# Reading an interface: a minibinder for Lactobacillus dihydrofolate reductase

The binder covers a surface of Lactobacillus dihydrofolate reductase built from loops, short stretches of helix and parts of strands. Aliphatic and aromatic side chains lie there alongside lysines, arginines and exposed backbone groups. The binder is a helical protein of 67 residues.

Target sequence: MIKMIWAQDLQRNIGYQGKIAWYLPADLQHFKKETLGHVMVMGSKTFTSLPKVLPKRKHYVLTHHPEKYDQIKDNPQVKIFTDLAELKNAVQEINDDVYVIGGRTIFDQFMDLADELIVTQIDSTFKGDVKASQIDMNKFKVIDREFYQRDEKNKYDYEIIKYQKLV

Starting binder: SEEEKRKLAEFEEYLKENPEAAKAFAAAFMDPDVDLEEFARKNFPGLSDEVIEVGIRHSYQKFFGNQ

Structure prediction before any mutation:
């Protein structure tokens, strides 16, 4: 299945000046568990924001500047694409779950192929300069919703909402 | 805040001066079986708990902020 995963605030903000304004370690744990052992699809900004190539995951990276990745292109966990259609074809050939992890442009480009959307909805509003697109509820339905209360380490209430593509 | 900026700078300088620590931190950051705060406290003895907490928070915020 092709899945998209992101976290947003009450105004669908997903970033501000190259950072998010919240810290939610439970959401990081959720992301780690979802993506472990799977292919991740991302744009170049998202890839360069990673501290390192993530263990036990494959990275499919779309970039217009493949020369920037000459030092890492031989890493078996990384595959560089310069053509969106080639990336989409490669993703559709995978007989396992694939996670589109962003950013905004990549989410928009893969929305037509996505079978599931996995959204962390944070019950607060923060500064933002990048928003997620509204989900078209003529094309998706909510199939799961789980609420989590704030605690000592996780300072905000949030939900994890799964949307499934309508046929 | 200025205090958080100072702690972040200390964290980043520690990782810059200790490349093996930086490599280990990145691996631990995305390992679902690792408690990252506990890992850093054990493996980064030159850093206070508060510096470690600021460093971890910043790493999370930067990783997800480029979506």
């Amino acid at each position: 299945m092709i899945k998209m995963i992101w976290a947003q605030d009450l105004q669908r903000n997903i970033g501000y000046q190259g950072k998010i304004a919240w810290y939610l370690p439970a959401d990081l744990q959720h992301f780690k568990k979802e993506t472990l052992g799977h292919v991740m699809v991302m744009g170049s900004k998202t890839f360069t924001s990673l501290p390192k190539v993530l263990p036990k995951r494959k990275h499919y990276v779309l970039t217009h500047h493949p020369e920037k990745y000459d030092q890492i292109k031989d890493n078996p966990q990384v595959k560089i694409f310069t053509d969106l259609a080639e990336l989409k074809n490669a993703v559709q050939e995978i007989n396992d779950d694939v996670y589109v992890i962003g950013g905004r442009t990549i989410f928009d480009q893969f929305m037509d192929l996505a079978d599931e959307l996995i959204v962390t909805q944070i019950d607060s509003t923060f500064k933002g300069d990048v928003k997620a697109s509204q989900i078209d509820m003529n094309k998706f339905k909510v199939i799961d919703r789980e609420f989590y209360q704030r605690d000592e380490k996780n300072k905000y209430d949030y939900e994890i909402i799964k949307y499934q593509k309508l046929v | 805040s200025e205090e958080e900026k100072r702690k972040l700078a200390e964290f980043e300088e520690y990782l810059k001066e200790n490349p093996e620590a930086a490599k280990a931190f990145a691996a631990a950051f995305m390992d679902p079986d690792v408690d990252l705060e506990e890992f850093a406290r054990k493996n980064f003895p030159g850093l206070s708990d508060e510096v470690i907490e600021v460093g971890i928070r910043h790493s999370y915020q930067k990783f997800f902020g480029n979506q």

All structures and binding effects described here are computed, not measured.

At the start, the binder's helix 2 and the following loop lie against the target's Leu28, Lys32, Pro51 and their neighbors. Its helix 4 runs past target residues 18 to 24 and reaches Phe31 and Ser49. Each trial modifies the parent sequence, meaning the best design so far, and is compared with it.

## 1. F64V+G65D

F64V+G65D is expected to hurt binding severely. In the parent, Phe64 of helix 4 rests against the target's Ile20, Leu28 and Phe31, while Gly65 lies close to the loop holding Gly18 and Lys19. The variant cannot be placed reliably on the target, so its contacts are unknown. Valine may underfill the hydrophobic site, aspartate may crowd the loop, or both.

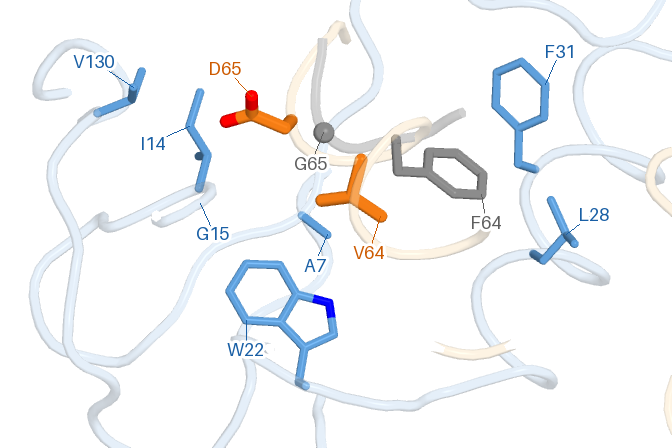
F64V+G65D near target Trp22, Leu28 and Phe31, with old side chains in gray, new ones in orange and target residues in blue. Here and below, any dashes link polar atoms that lie close in one sampled model; a bond that most other predictions lack is treated as absent in the text.

## 2. R57N+N66L

With R57N+N66L, predicted affinity falls. On helix 4, Arg57 lies against the target's Tyr23, and Asn66 touches Ser49 and hydrogen-bonds to the backbone of Gly18. Again no dependable bound structure emerges. Leucine has no side-chain group that could make that hydrogen bond, and asparagine has less reach than arginine, so either change could be responsible.

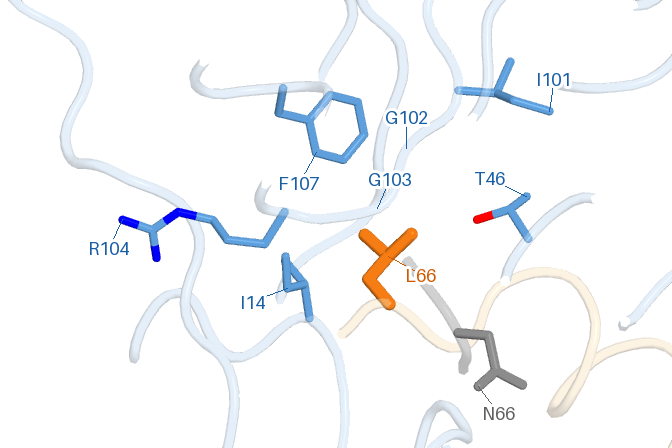
N66L with target Ile14, Thr46, Ile101 and Arg104.

## 3. M30G+Y60F

The M30G+Y60F variant is predicted to bind more tightly and becomes the parent sequence. In helix 2, Gly30 gives up methionine's contacts with the target's Phe31, Lys32 and Leu54, but keeps the backbone hydrogen bond to target Arg57. In helix 4, Phe60 loses tyrosine's hydrogen bonds to target Trp22 and Leu24 while staying against Ile20, Trp22, Tyr23, Leu24 and Leu28.

Elsewhere, the backbones of binder Ala28 and Val34 gain hydrogen bonds to target Lys32, and binder Glu37 gains one to Tyr23. Perhaps removing bulk lets the binder settle closer, though neither substitution can be credited alone.

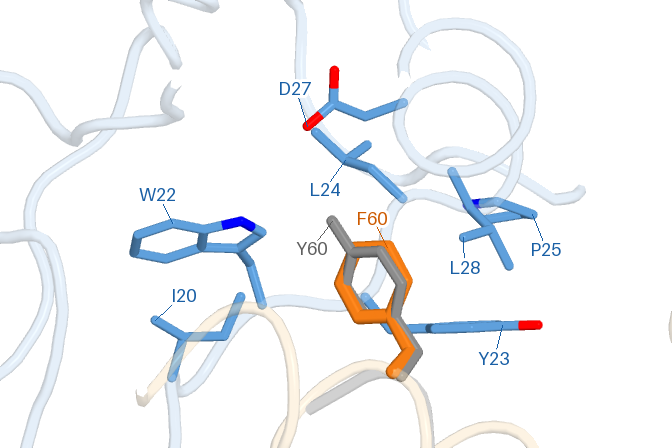
Y60F among target Ile20, Trp22, Tyr23, Leu24 and Leu28.

## 4. A26L+A28P

A26L+A28P is expected to make a much weaker binder. In the parent's helix 2, Ala26 touches the target's Lys52 and the backbone of Ala28 hydrogen-bonds to Lys32. The model finds no trustworthy placement for the variant. Proline lacks an amide hydrogen and tends to distort helices, which makes it a plausible cause, but the bulkier leucine may contribute.

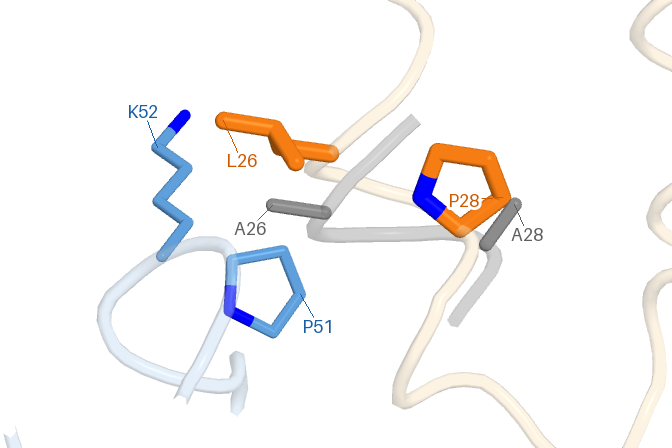
A26L+A28P beside target Pro51 and Lys52.

## 5. A26L+F64I

Predicted affinity drops sharply with A26L+F64I. Binder Leu26 reaches the target's Pro51 as well as Lys52, but Ile64 retains only Ile20, losing Leu28 and Phe31. The binder loop after helix 2 also loses hydrogen bonds to target Gln29 and Lys32. Isoleucine probably cannot span the site as a phenyl ring does, although Leu26 has now appeared in two poorly ranked variants and may share the blame.

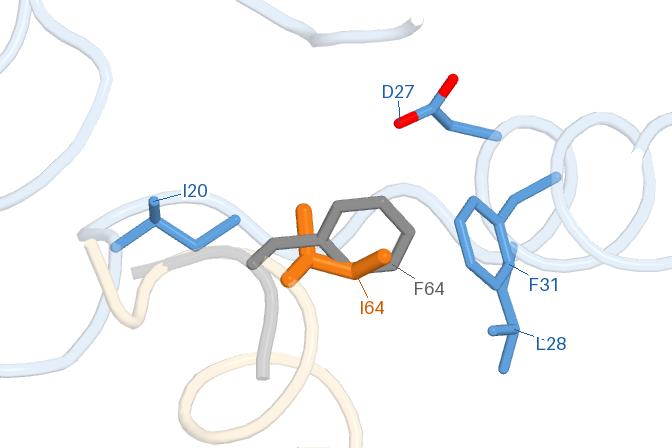
F64I with target Ile20, Asp27, Leu28 and Phe31.

## 6. D35E+E37R+Q61V

By the model, D35E+E37R+Q61V is less likely to bind. Changing the binder's loop residue Asp35 to glutamate loses a salt bridge with the target's Lys153. In helix 3, Arg37 replaces a hydrogen bond to Tyr23 with a positive charge near that same lysine. Val61, in helix 4, keeps its backbone bond to target Ile20 but cannot reproduce glutamine's side-chain bond to the Ala21 backbone. Each loss is a reasonable explanation.

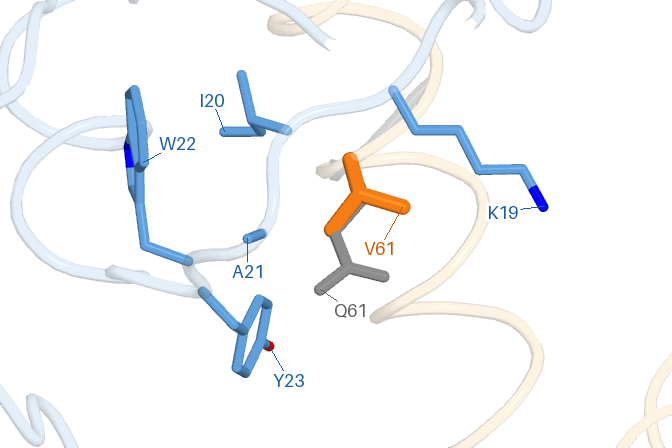
Q61V next to target Lys19, Ile20 and Ala21.

## 7. R57L+G65F

R57L+G65F is predicted to bind far more weakly. Binder Leu57 still meets the target's Tyr23, while Phe65 adds contacts with Gly15, Gly18, Lys19 and Val130. However, the backbone-to-backbone bond from binder Gln61 to Ile20 disappears, as do Asn66's bond to Gly18 and Phe64's contact with Phe31. The new ring seems to push helix 4 out of position. Added contacts need not help if they displace existing ones.

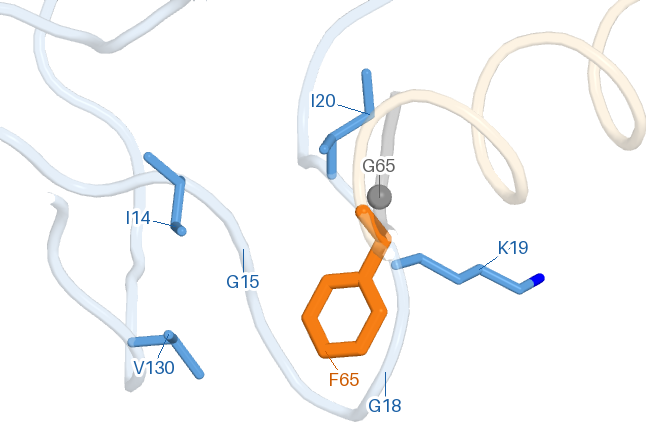
G65F against target Gly15, Gly18, Lys19 and Val130.

## 8. G30A+F64L

The pair G30A+F64L is expected to hurt. Binder Ala30 picks up the target's Leu54 and Pro55, but the bonds from binder Ala28 and Val34 to Lys32 are lost. Leu64 keeps target Phe31 and loses Ile20 and Leu28. Even a methyl group at position 30 may shift the nearby backbone, and leucine, like isoleucine, covers only part of phenylalanine's site.

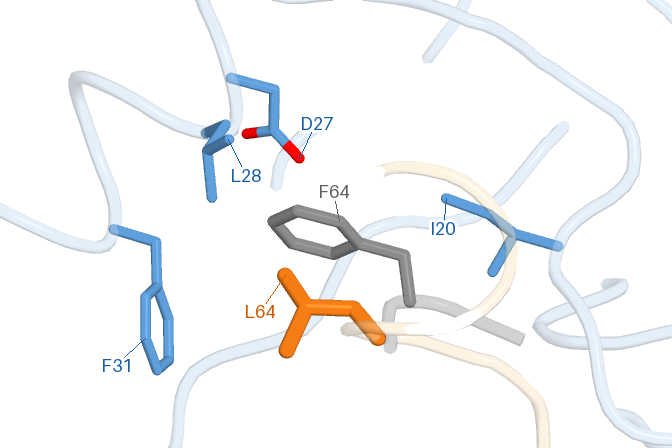
F64L with target Ile20, Leu28 and Phe31.

## 9. G30M+K42E+F60Y

Predicted affinity falls with G30M+K42E+F60Y. Met30 regains its hydrophobic contacts and Tyr60 its hydrogen bond to the target's Trp22, while position 42 in helix 3 has no lasting contact either way. The bonds from binder Val34 to Lys32 and from Glu37 to Tyr23 vanish. This largely reverses trial 3 and supports the Gly30 and Phe60 pairing, without separating their effects.

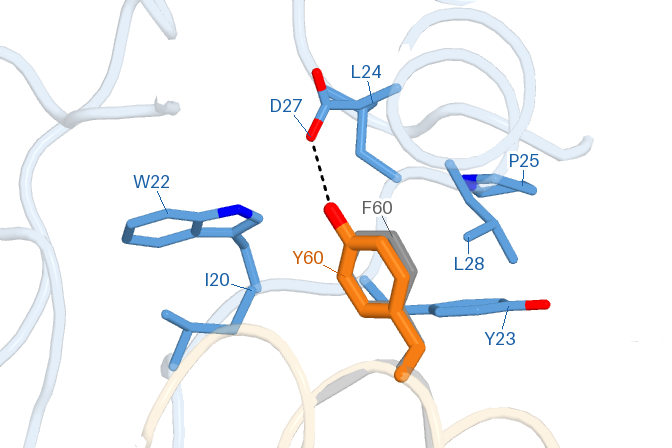
F60Y near target Trp22, Tyr23 and Leu24.

## 10. V34I+Q61Y

V34I+Q61Y is expected to be a weaker binder. Ile34, in the binder's loop, preserves the backbone bonds to the target's Gln29 and Lys32. Tyr61 adds contacts with target Lys19, Trp22 and Tyr23 but loses the bond to Ala21, and binder Ile56 parts from Tyr23. Extra aromatic surface appears to be a poor exchange for glutamine's amide.

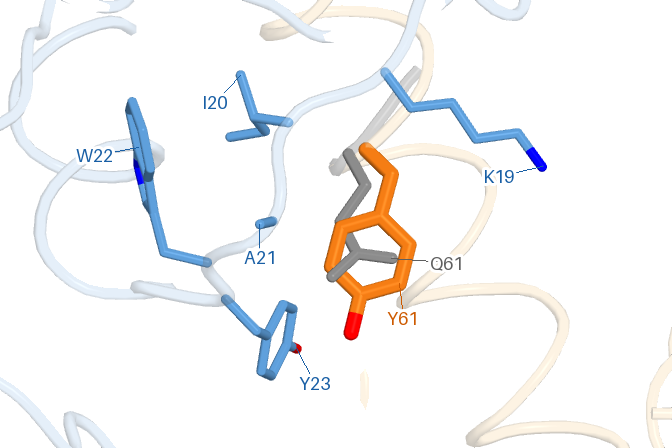
Q61Y alongside target Lys19, Ile20, Ala21, Trp22 and Tyr23.

## 11. E13A+A26G+E38D

Predicted affinity rises with E13A+A26G+E38D, and all three substitutions are carried forward. Position 13 in helix 1 and position 38 in helix 3 make no persistent target contact before or after. Gly26 only grazes the target's Lys52, which alanine leaned against. The contacts do not explain the gain.

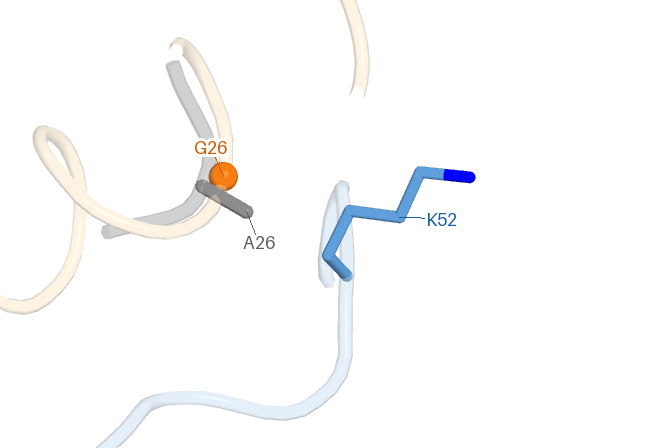
A26G beside target Lys52.

## 12. A27D

A27D is expected to help, and it joins the parent sequence. Ala27 in helix 2 merely brushes the target's Pro55, whereas aspartate forms a salt bridge with Lys52. Because this substitution stands alone, the gain belongs to it, most likely through pairing a carboxylate with a nearby positive charge.

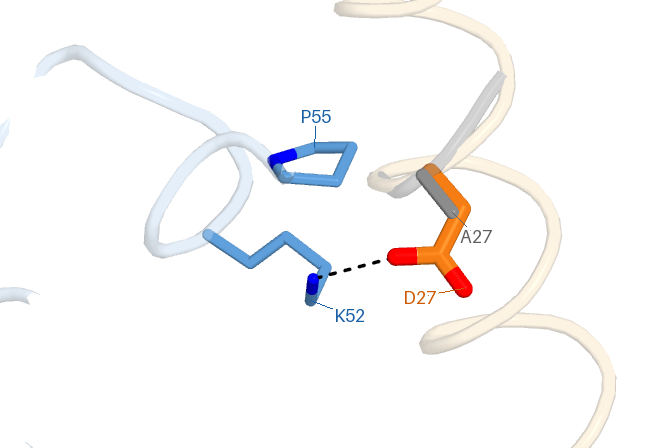
A27D with target Lys52 and Pro55.

## 13. F39W+I52V

F39W+I52V leaves predicted affinity about the same, so the parent is kept. Neither position 39 in helix 3 nor position 52 in helix 4 holds a regular contact with the target, before or after. Binder Glu37 gains some packing against target Tyr23, with no evident benefit. These conservative changes away from the interface appear to be tolerated.

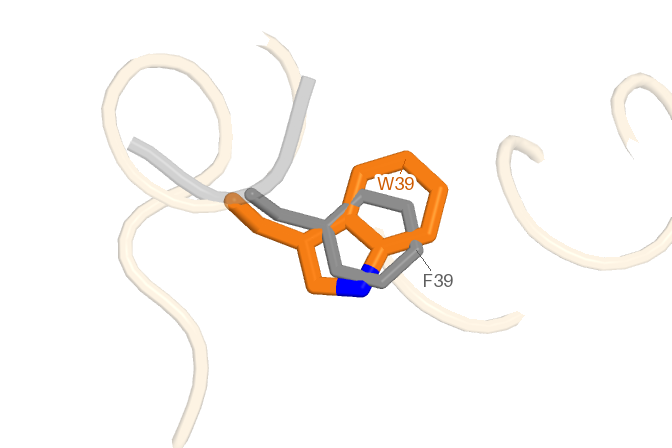
F39W, with no target residue close enough to be drawn.

## 14. D35F+Q61L

The D35F+Q61L variant is predicted to bind more weakly. Binder Phe35 trades the salt bridge with the target's Lys153 for contact with Gln29. Leu61 touches target Lys19, Ile20 and Tyr23 but cannot make glutamine's bonds to the Ala21 and Trp22 backbone, and binder Ile56 again leaves Tyr23. Valine, tyrosine and leucine at position 61 all lose the Ala21 bond, which suggests that it matters, although none is tested alone.

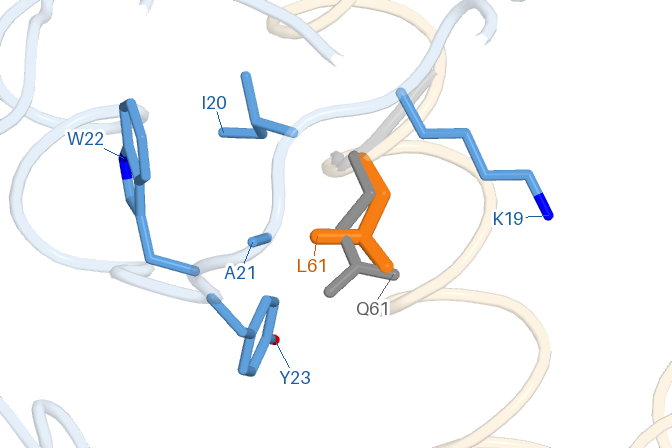
Q61L near target Lys19, Ile20, Ala21, Trp22 and Tyr23.

## 15. F29I+F63M

By the model, F29I+F63M is much less likely to bind. In helix 2, Ile29 keeps the target's Pro51 but loses Leu28. In helix 4, Met63 keeps Phe31 and Leu50 and shifts from Ile101 toward Leu28 and Pro51. Neighboring interactions fade too, including binder Phe25 with Pro51 and Gln61 with Ala21. Both replacements are hydrophobic, so the shape and rigidity of the rings may be what is missing.

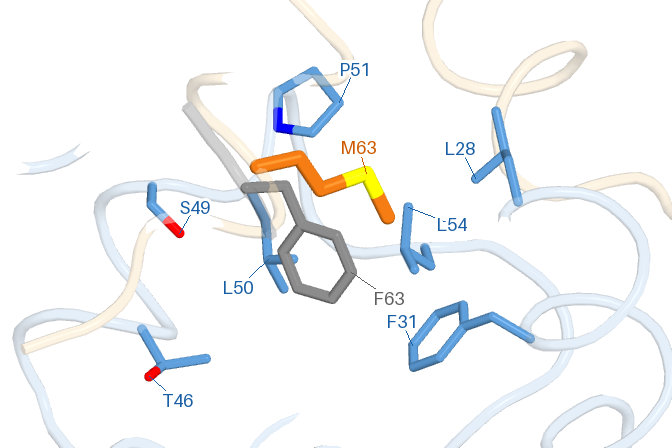
F63M among target Leu28, Phe31, Leu50 and Pro51.

## 16. R41K+I56V

R41K+I56V is expected to be a stronger binder and becomes the new parent. Position 41 in helix 3 stays clear of the target, and Val56 in helix 4 touches Tyr23 as isoleucine does. The new contacts lie elsewhere: binder Asp38 forms a salt bridge with target Lys153, and Gln67 meets Trp6. A small change in seating could account for these, but the responsible substitution is uncertain.

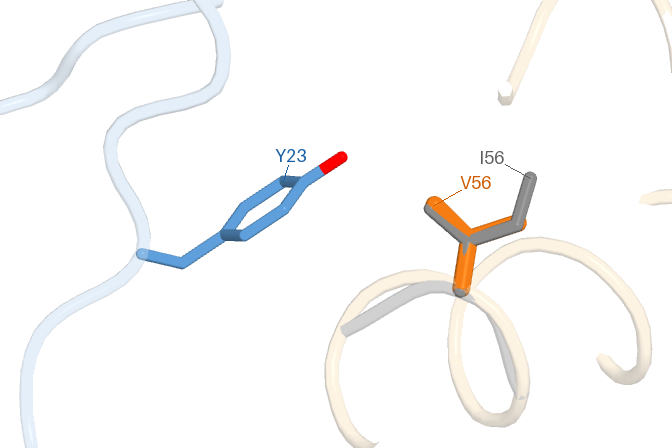
I56V against target Tyr23.

## 17. F25Y

Predicted affinity is essentially unchanged by F25Y, which is not adopted. Phe25 in helix 2 rests on the target's Pro51, while tyrosine only skims it. That contact seems able to loosen at little cost, and the added hydroxyl finds no target partner.

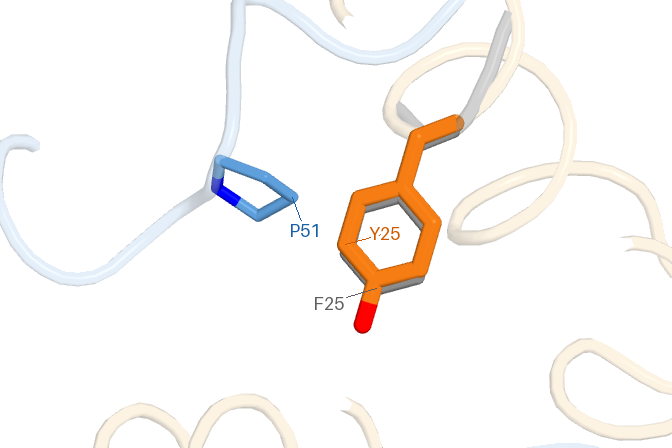
F25Y beside target Pro51.

## 18. D38Y+V56Y

D38Y+V56Y is expected to hurt considerably. Binder Tyr38 loses the salt bridge with the target's Lys153, and Tyr56, despite its size, scarcely reaches Tyr23. The bonds from binder Val34 to Lys32 and from Glu37 to Tyr23 also go. Lost charge pairing and poorly accommodated bulk are both plausible causes.

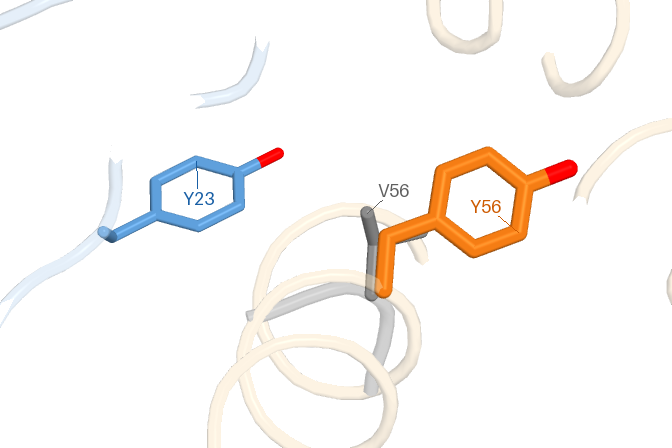
V56Y with target Tyr23.

## 19. D27T+D38E+F60Y

With D27T+D38E+F60Y, the binder is predicted to bind more weakly, and the parent stands. Thr27 loses the salt bridge with the target's Lys52, whereas Glu38 preserves the one with Lys153. Tyr60 adds a bond to the target's Leu24 backbone, but binder Val56 leaves Tyr23 and Gln61 loses its bond to Ala21. Trial 12 makes the loss of binder Asp27 a likely contributor, and again a tyrosine hydrogen bond at position 60 comes with no net gain.

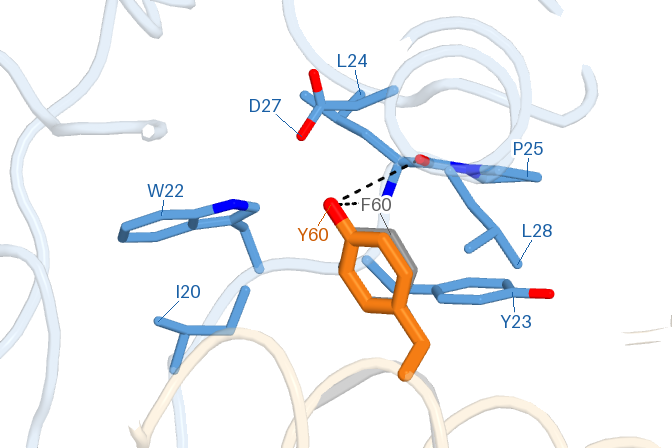
F60Y with target Ile20, Trp22, Tyr23, Leu24 and Leu28.

## What the predictions favor

The best design comes from trial 16 and carries E13A+A26G+A27D+M30G+E38D+R41K+I56V+Y60F. It is predicted to bind far more tightly than the starting binder, with a confidently modelled interface.

Final sequence: SEEEKRKLAEFEAYLKENPEAAKAFGDAFGDPDVDLEDFAKKNFPGLSDEVIEVGVRHSFQKFFGNQ

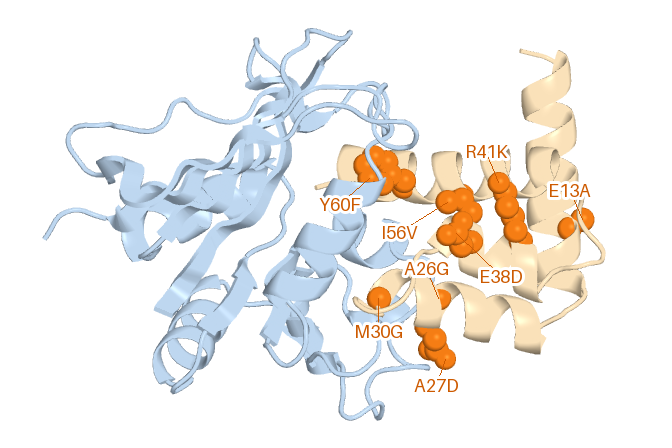
The final complex, with the target in pale blue, the binder in pale orange and side chains that differ from the start as orange spheres.

Most substitutions are tested in groups, so preferences at individual positions are largely inferences. The predictions favor an aromatic core, with phenylalanines at binder positions 29, 60, 63 and 64 covering the target's Ile20, Trp22, Leu28, Phe31, Leu50 and Pro51. Every variant with a nonaromatic residue at 29, 63 or 64 fares worse, as do those restoring tyrosine at 60.

Around that core, the model prefers polar groups with definite partners. Binder Gln61 and Asn66 bond to the backbone of the target loop spanning Gly18 to Trp22, and Glu37 bonds to Tyr23. Aspartate at binder position 27 pairs with target Lys52, the best isolated gain, and aspartates at 35 and 38 pair with Lys153.

Where the chains approach closely, the predictions favor small residues: glycine at binder positions 26, 30 and 65, and valine at 56. The binder backbone around positions 28 to 34 should stay within bonding reach of target Lys32. Changes to avoid are bulk at those close approaches, proline at 28, a positive charge near target Lys153, and hydrophobic replacements for the side chains that make hydrogen bonds or salt bridges.